Design review of a nanobody against a Vibrio anti-anti-sigma factor

Target, a Vibrio anti-anti-sigma factor or one domain of it: MDCVLNESLDISTVLESVEVYKSWLEKSESSVVLDASKVQRVDAAGIQALASLMVTAQHNKLSIHLTNPPKVLSEGITILGLQKIFDVID

Starting nanobody (VHH, 117 residues): QVQLVESGGGLVQSGDSLRLSCTASGRTFFINPMGWYRQAPGKRRELVADIDLIGFAKYADSVKGRFTISRDNTKDTVYLQMNSLKPEDTAVYYCNAKDLTGDTEYWGKGTQVTVSS

Co-folded model of the target and the binder:
Amino acid sequence: MDCVLNESLDISTVLESVEVYKSWLEKSESSVVLDASKVQRVDAAGIQALASLMVTAQHNKLSIHLTNPPKVLSEGITILGLQKIFDVID
Amino acid sequence: QVQLVESGGGLVQSGDSLRLSCTASGRTFFINPMGWYRQAPGKRRELVADIDLIGFAKYADSVKGRFTISRDNTKDTVYLQMNSLKPEDTAVYYCNAKDLTGDTEYWGKGTQVTVSS
């Protein structure tokens, strides 16, 4: 299942994003592929909500992968110390 | 800093219901997994229920079917609905929040729940 991330992963969108993330997990049966190519703005709240999606998917035995992360996102993940959750390369 | 404030405890009779609330203050921690632990006199603190930001909940076996955890992300608040209370549910109930890496934990001061027979 291909899932496109919002261009803003920040406090302004986090509550709406959480509802979208719930729907992606409810609809997926085996794998979720997150496409981050449109992401332009991040903050700690947005990245942590995305990390919650990653952890929850793993706990429900879903294969989940983040693809096409732009530098703003990959650097934010590293700054927050969340690399292991995302399995991203700096 | 993060502060967790519990409310809703009290004295009730067996079979009654109570609803506990816990509100987090602190901008970056409203998205943390949150939950409830309890500690009866002379016993270890034990997990009652927790819930993550996405809404996935876990329960101790002893409370399944009777307790329901929920959260309101717009208020940074987690609730524990406790139905069909029993004397063995008597404990201090503590709110807990963790960061996603597990490096930091936050605890409330606790709220007393007493269930008389």

The starting design sat against a largely helical face of the target. From CDR2, L53 touched target V18, A49 and S52, while I54 lay against target Y21, K22, S52, L53 and T56. Binder D52 formed a hydrogen bond with target T56, and binder F56 rested on T56 and N60. I31 in CDR1 met target A45 and Q48, and L100 in CDR3 met target Q48 and A51.

Numbering is sequential along each chain and follows no antibody scheme. Every change was made in the nanobody. All structures and binding outcomes here were computed, and none was checked by experiment.

Round 1. D52→Y with L100→S was predicted to be unfavorable for binding. The tyrosine lay against target T56 and H59 but lacked the aspartate's hydrogen bond to T56. The serine only grazed target V55, where leucine had covered Q48 and A51. The nanobody shifted, bringing I54 to target V18 and drawing I31 away from A45 and Q48. Losing the leucine's hydrophobic surface was a plausible cost, though either change could have been responsible. The starting design remained the current lead.

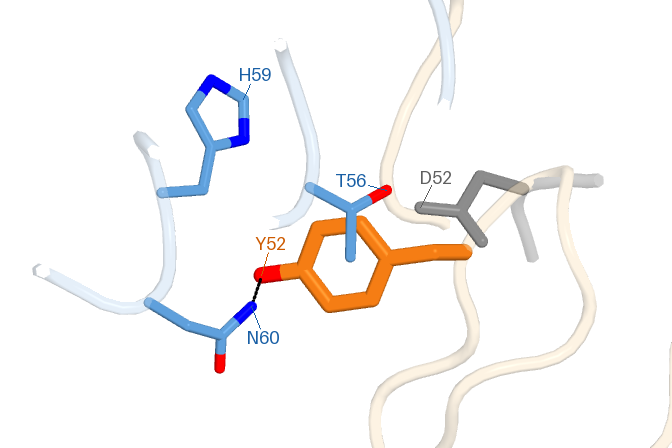
Binder D52→Y beside target T56, H59 and N60, with the old side chain gray, the new one orange and target residues blue. The close-ups each come from a single predicted structure, whose polar contacts are dashed; the discussion ignores those that don't recur across predictions.

Round 2. Under N32→T and L53→W, predicted binding to the target was essentially unaffected. Position 32 traded a faint contact with target Q48 for an equally faint one with S52. The larger tryptophan kept target V18 and A49 and reached V14, but left S52. In CDR1, F29 and F30 met target A45, and F30 also met Q48, as I31 let go of both. Gains and losses appeared to cancel, and neither change was kept.

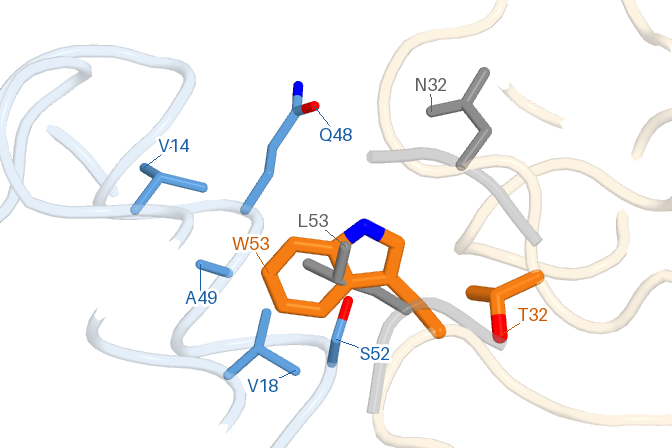
Binder L53→W and N32→T with target V14, V18, Q48, A49 and S52.

Round 3. With F30→G, G55→L and F56→W, affinity was predicted to increase greatly. F30 had made no lasting contact, whereas the glycine's backbone formed a hydrogen bond with target Q48. L55 put a hydrophobic side chain against target V18, where glycine had offered none. W56 retained target T56 and N60 and extended to K22, L25 and E26, a span that suits a broad aromatic ring able to lie along the carbon portions of long side chains.

The nanobody also moved. I31 left target A45 and Q48, and binder L53 left V18, but F29 settled against target A44, Q48 and L80, with L82 alongside. The gain could not be assigned to any single change, and all three entered the current lead.

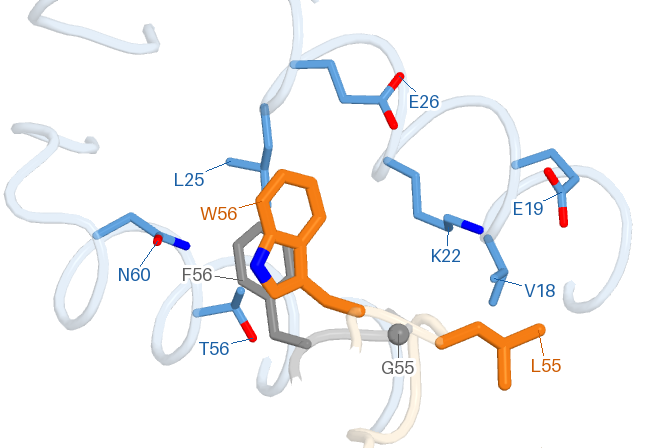
Binder F56→W and G55→L with target V18, E19, K22, L25, E26, T56 and N60.

Round 4. F29→L with L53→T was strongly unfavorable for predicted binding, and the variant could not be placed reliably on the target. In the current lead, F29 covered the mostly nonpolar patch of target A44, Q48, L80 and L82. Binder L53 lay against target Q48 and S52, with a backbone hydrogen bond to S52. Both replacements were smaller and may have left these surfaces poorly covered. Both were dropped.

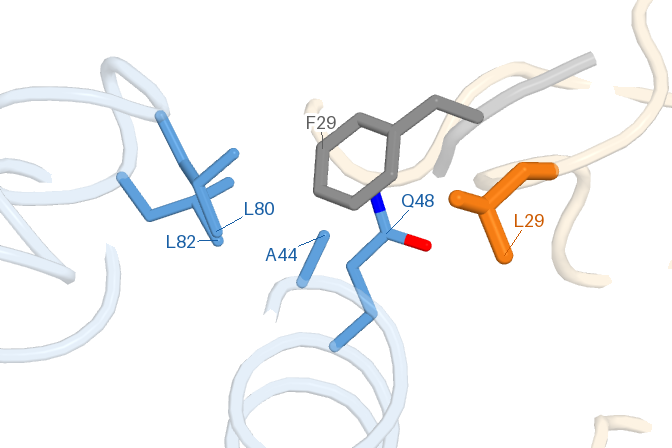
Binder F29→L with target A44, Q48, L80 and L82.

Round 5. Under F29→Y, D52→V and L53→I, modelled binding was much worse, with no dependable bound structure. Tyrosine brought a hydroxyl toward the target's leucine patch, and valine could not supply the aspartate's hydrogen bond to target T56. Isoleucine branched closer to the backbone that had bonded to target S52. Any of these might have mattered, and the current lead stood.

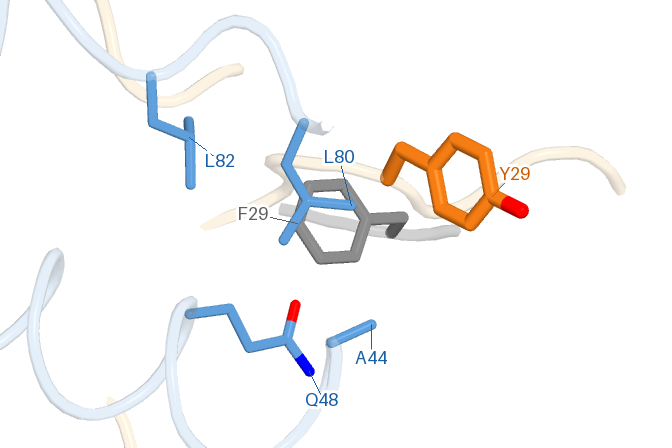
Binder F29→Y, laid onto the earlier design's pose, with target A44, Q48, L80 and L82.

Round 6. With F29→N, L55→Y and L100→A, expected affinity fell steeply and the binding position became uncertain. L100 had spanned target Q48, A51, S52, L82 and I85, a reach that alanine's methyl group was unlikely to match. Asparagine replaced a hydrophobic ring with a small polar amide, and tyrosine added bulk where L55 had met target V18. Weakened hydrophobic contact was a reasonable inference, and the set was discarded.

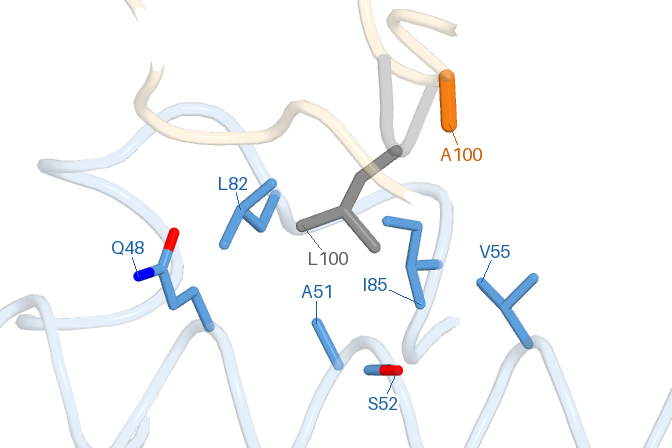
Binder L100→A, overlaid on the earlier design's pose, with target Q48, A51, S52, V55, L82 and I85.

Round 7. F29→V with D52→Y was computed to be highly unfavorable for binding, and no convincing complex emerged. Valine was hydrophobic but probably too short to stretch from target A44 to L80 and L82 as the ring had. Tyrosine again replaced the aspartate that bonded to target T56, as in round 1, so the cause remained ambiguous. Neither change went forward.

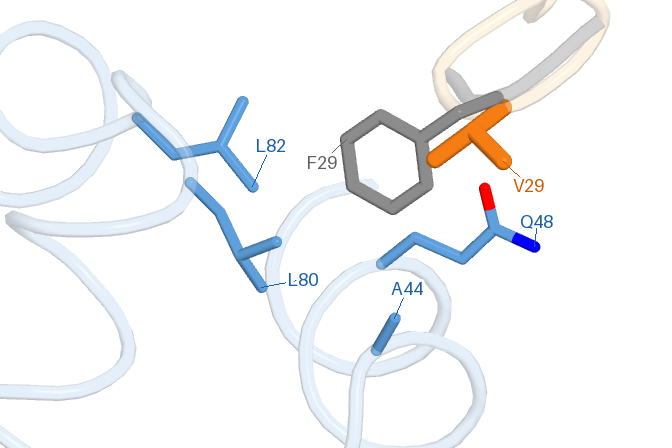
Binder F29→V, placed on the earlier design's pose, with target A44, Q48, L80 and L82.

Round 8. Under F29→L, D52→T and L55→G, predicted binding was far worse, without a trustworthy placement. The changes removed the ring beside target L80 and L82, the carboxylate at target T56 and the side chain covering target V18. With no new contacts to inspect, their effects could not be separated. The current lead was retained.

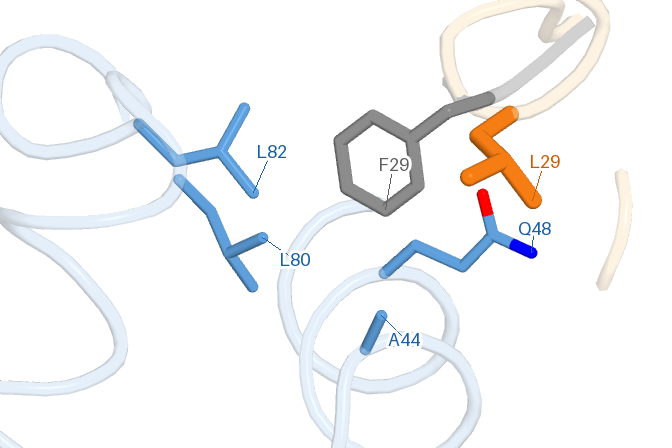
Binder F29→L, laid onto the earlier design's pose, with target A44, Q48, L80 and L82.

Round 9. With L55→D and W56→F, modelled affinity decreased sharply and the complex could not be confidently positioned. Aspartate put a charge where leucine had covered target V18, in the neighborhood of the acidic E19. Phenylalanine restored the smaller ring that, in the starting design, had reached target T56 and N60 but not K22, L25 or E26. Since F29 was intact, this suggested that it could not hold the interface without help from CDR2. The pair was rejected.

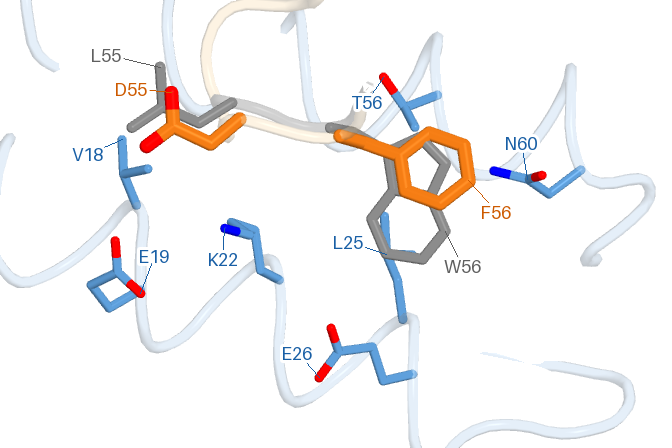
Binder W56→F and L55→D, overlaid on the earlier design's pose, with target V18, E19, K22, L25, E26, T56 and N60.

Round 10. N32→S with I54→V was predicted to be roughly neutral for binding. In the current lead N32 had a hydrogen bond to target S52, which the shorter serine only brushed. Valine kept target Y21 and L53 and touched S52, but gave up the isoleucine's contacts with V18 and T56. Binder L100 also lost target L82 and I85. The contacts did not explain why these losses cost so little. The current lead stayed as it was.

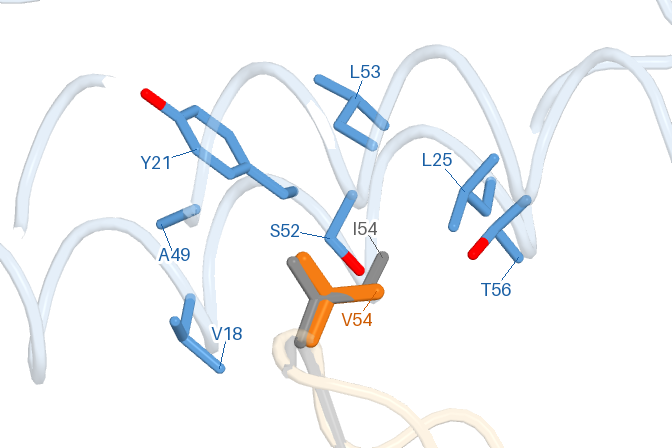
Binder I54→V with target V18, Y21, L25, A49, S52, L53 and T56.

Round 11. Under N32→D alone, computed binding to the target was better. Both residues formed a hydrogen bond with target S52, so the contacts did not reveal the reason. Aspartate has nearly the same shape as asparagine, and its charged carboxylate may have been a stronger acceptor for the serine hydroxyl. D32 was carried into the current lead.

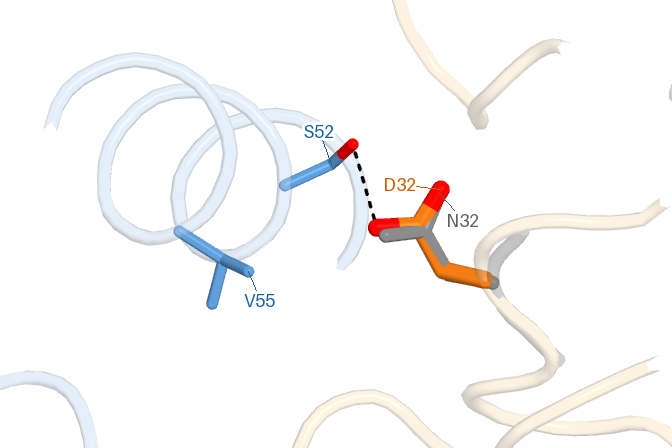
Binder N32→D with target S52 and V55.

Round 12. With F29→L and L100→F, predicted affinity dropped markedly. L29 still touched target Q48 and L80 but fell short of A44 and L82. F100 met the same residues that leucine had in the current lead, namely target A51, S52, L82 and I85. The visible loss therefore pointed to position 29, although a poorer fit of the rigid ring at 100 could not be excluded. Neither change was adopted.

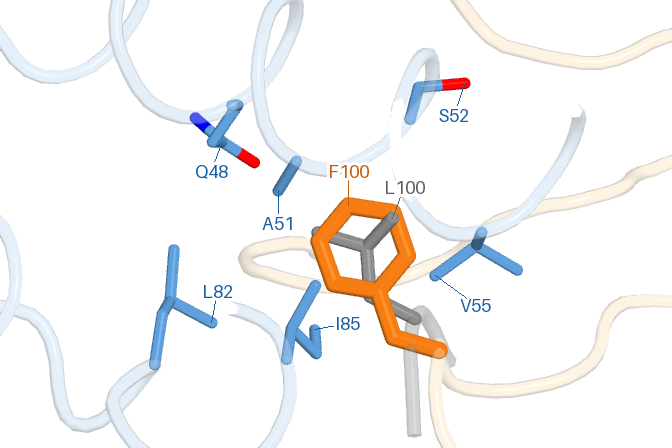
Binder L100→F with target Q48, A51, S52, V55, L82 and I85.

Round 13. F29→N, D32→Q and D52→Y together were very unfavorable for modelled binding and yielded no reliable arrangement. Asparagine was presumably a poor partner for target L80 and L82. Glutamine lengthened and neutralized the side chain bonded to target S52, and tyrosine displaced the one bonded to target T56. The current lead was unchanged.

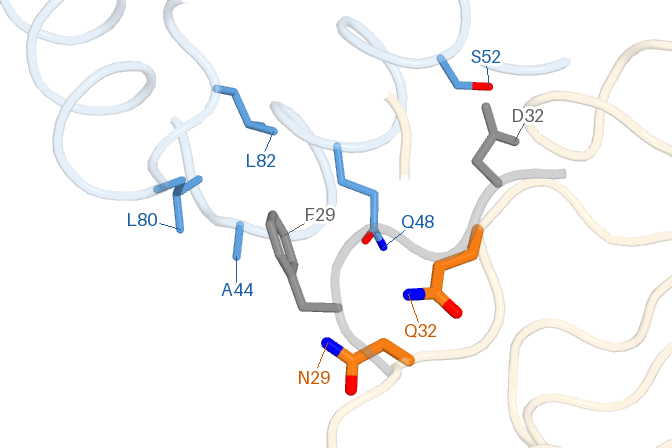
Binder F29→N and D32→Q, placed on the earlier design's pose, with target A44, Q48, S52, L80 and L82.

Round 14. Under F29→L and L53→N, expected binding was much worse. Of the phenylalanine's partners, L29 retained only target L80. N53 stayed against target Q48 but lost both the side-chain contact and the backbone hydrogen bond with S52, and binder L100 also parted from S52. Because asparagine has the same backbone groups as leucine, the missing bond suggested that the loop sat differently. Both changes were set aside.

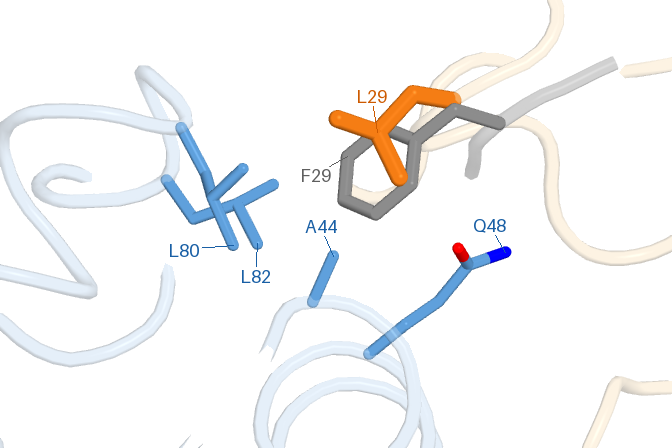
Binder F29→L with target A44, Q48, L80 and L82.

Round 15. With F29→Y, L55→G and W56→G, affinity was predicted to decrease greatly, and no credible bound structure was found. The glycines stripped CDR2 of the side chains covering target V18, K22, L25, E26, T56 and N60, and probably made the loop more flexible. That could have sufficed, so the round said little about tyrosine beside target L80 and L82. The current lead held.

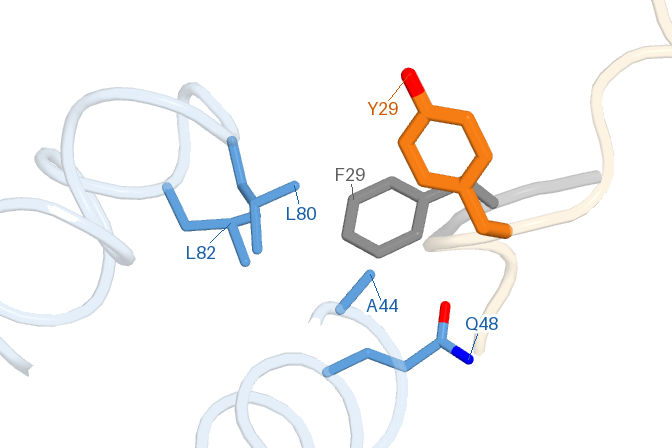
Binder F29→Y, laid onto the earlier design's pose, with target A44, Q48, L80 and L82.

Round 16. D32→L by itself was predicted to be strongly unfavorable for binding, leaving the nanobody without a dependable position. Leucine's side chain could not replace the hydrogen bond to target S52. Loss of that bond was probably not the whole story, since serine had been tolerated without it in round 10. A bulkier, nonpolar group facing the target's hydroxyl was the likelier problem. D32 was kept.

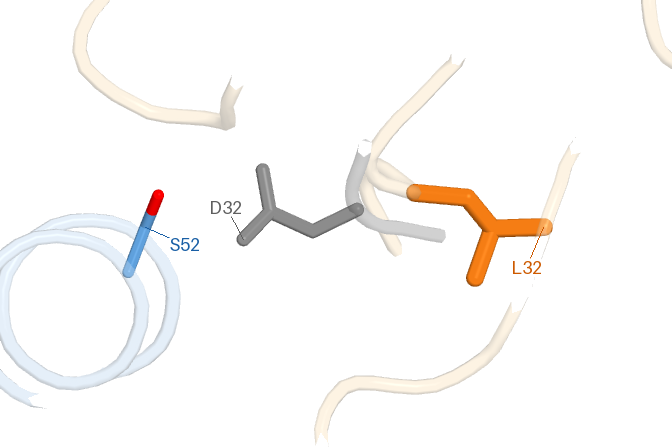
Binder D32→L, overlaid on the earlier design's pose, with target S52.

Round 17. Under F29→L, D52→T and L55→G, the changes of round 8 now made alongside D32, computed binding was again far worse. This time there were contacts to examine. L29 held only target A44, T52 skimmed target S52 and T56 without the hydrogen bond, and G55 grazed target K22 in place of leucine's contact with V18. Binder L100 lost target L82. New contacts from binder L53 to target A49 and from framework T74 to target L15 evidently did not compensate, and the variant was dropped.

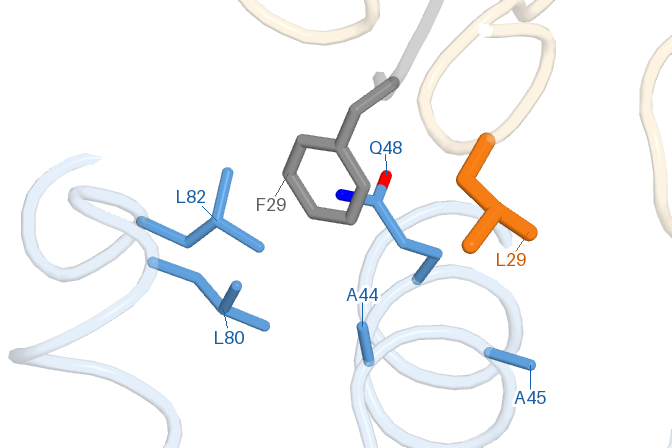
Binder F29→L with target A44, A45, Q48, L80 and L82.

Round 18. With D52→T and D99→T, predicted affinity increased. T52 gave up the hydrogen bond to target T56 and only lightly touched S52 and T56, while position 99 made no persistent target contact before or after. The contacts did not account for the gain. Removing negative charge may have lowered the cost of excluding water near the interface, but neither change was tested alone. The result suggested that the losses in rounds 8 and 17 owed more to positions 29 and 55 than to T52. Both changes joined the current lead.

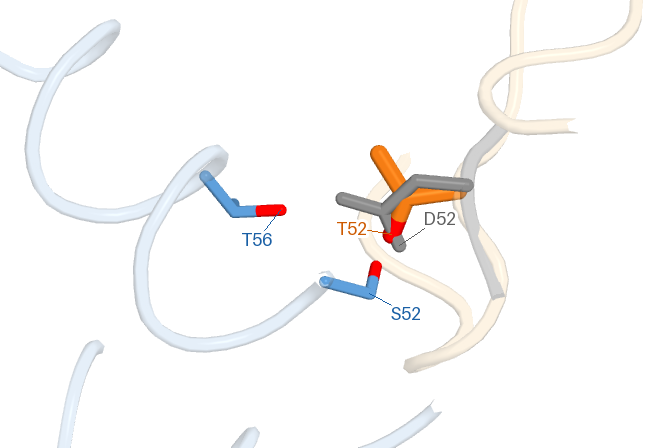
Binder D52→T with target S52 and T56.

The round 18 design was the best overall, carrying F30→G, N32→D, D52→T, G55→L, F56→W and D99→T. Its interface was modelled with confidence, and its predicted binding was far better than that of the starting design.

Final nanobody: QVQLVESGGGLVQSGDSLRLSCTASGRTFGIDPMGWYRQAPGKRRELVADITLILWAKYADSVKGRFTISRDNTKDTVYLQMNSLKPEDTAVYYCNAKTLTGDTEYWGKGTQVTVSS

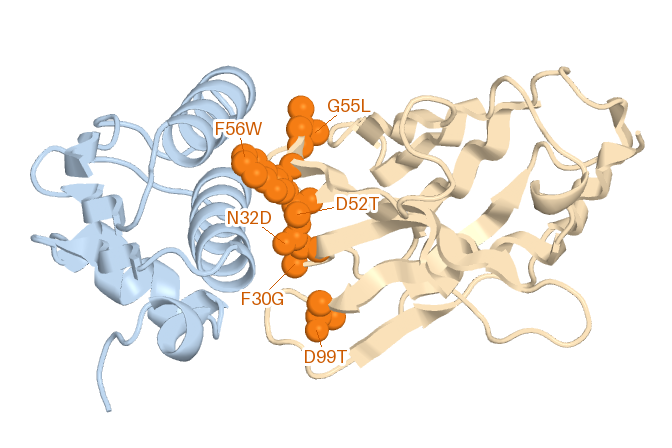
The whole final complex, with the target pale blue, the binder pale orange and the side chains that differ from the start as orange spheres.

The predictions favored hydrophobic cover on both sides of the target helix bearing Q48 and S52. On one side, binder F29 lay against target A44, Q48, L80 and L82, with L100 nearby on Q48, A51, S52 and L82. Every variant that replaced F29 fared much worse, even with leucine or tyrosine, although each carried other changes too. On the other side, CDR2 supplied I54 against target V18, Y21, S52, L53 and T56, L55 against V18, and the broad ring of W56 across K22, L25, E26, T56 and N60. Valine was tolerated at 54.

Along that central helix, the models favored hydrogen bonds from the G30 backbone to target Q48, and from the binder L53 backbone and the D32 side chain to target S52. Position 32 had the clearest evidence, from changes made singly, and called for a compact polar residue, with aspartate the best of those tried. The hydrogen bond from binder position 52 to target T56 appeared dispensable.

The predictions argued most directly against leucine at binder position 32. With the caution due to combined changes, they also disfavored replacing F29, shrinking W56 or L100, putting glycine or a charge at 55, placing tyrosine at 52, and swapping binder L53 for a small polar residue.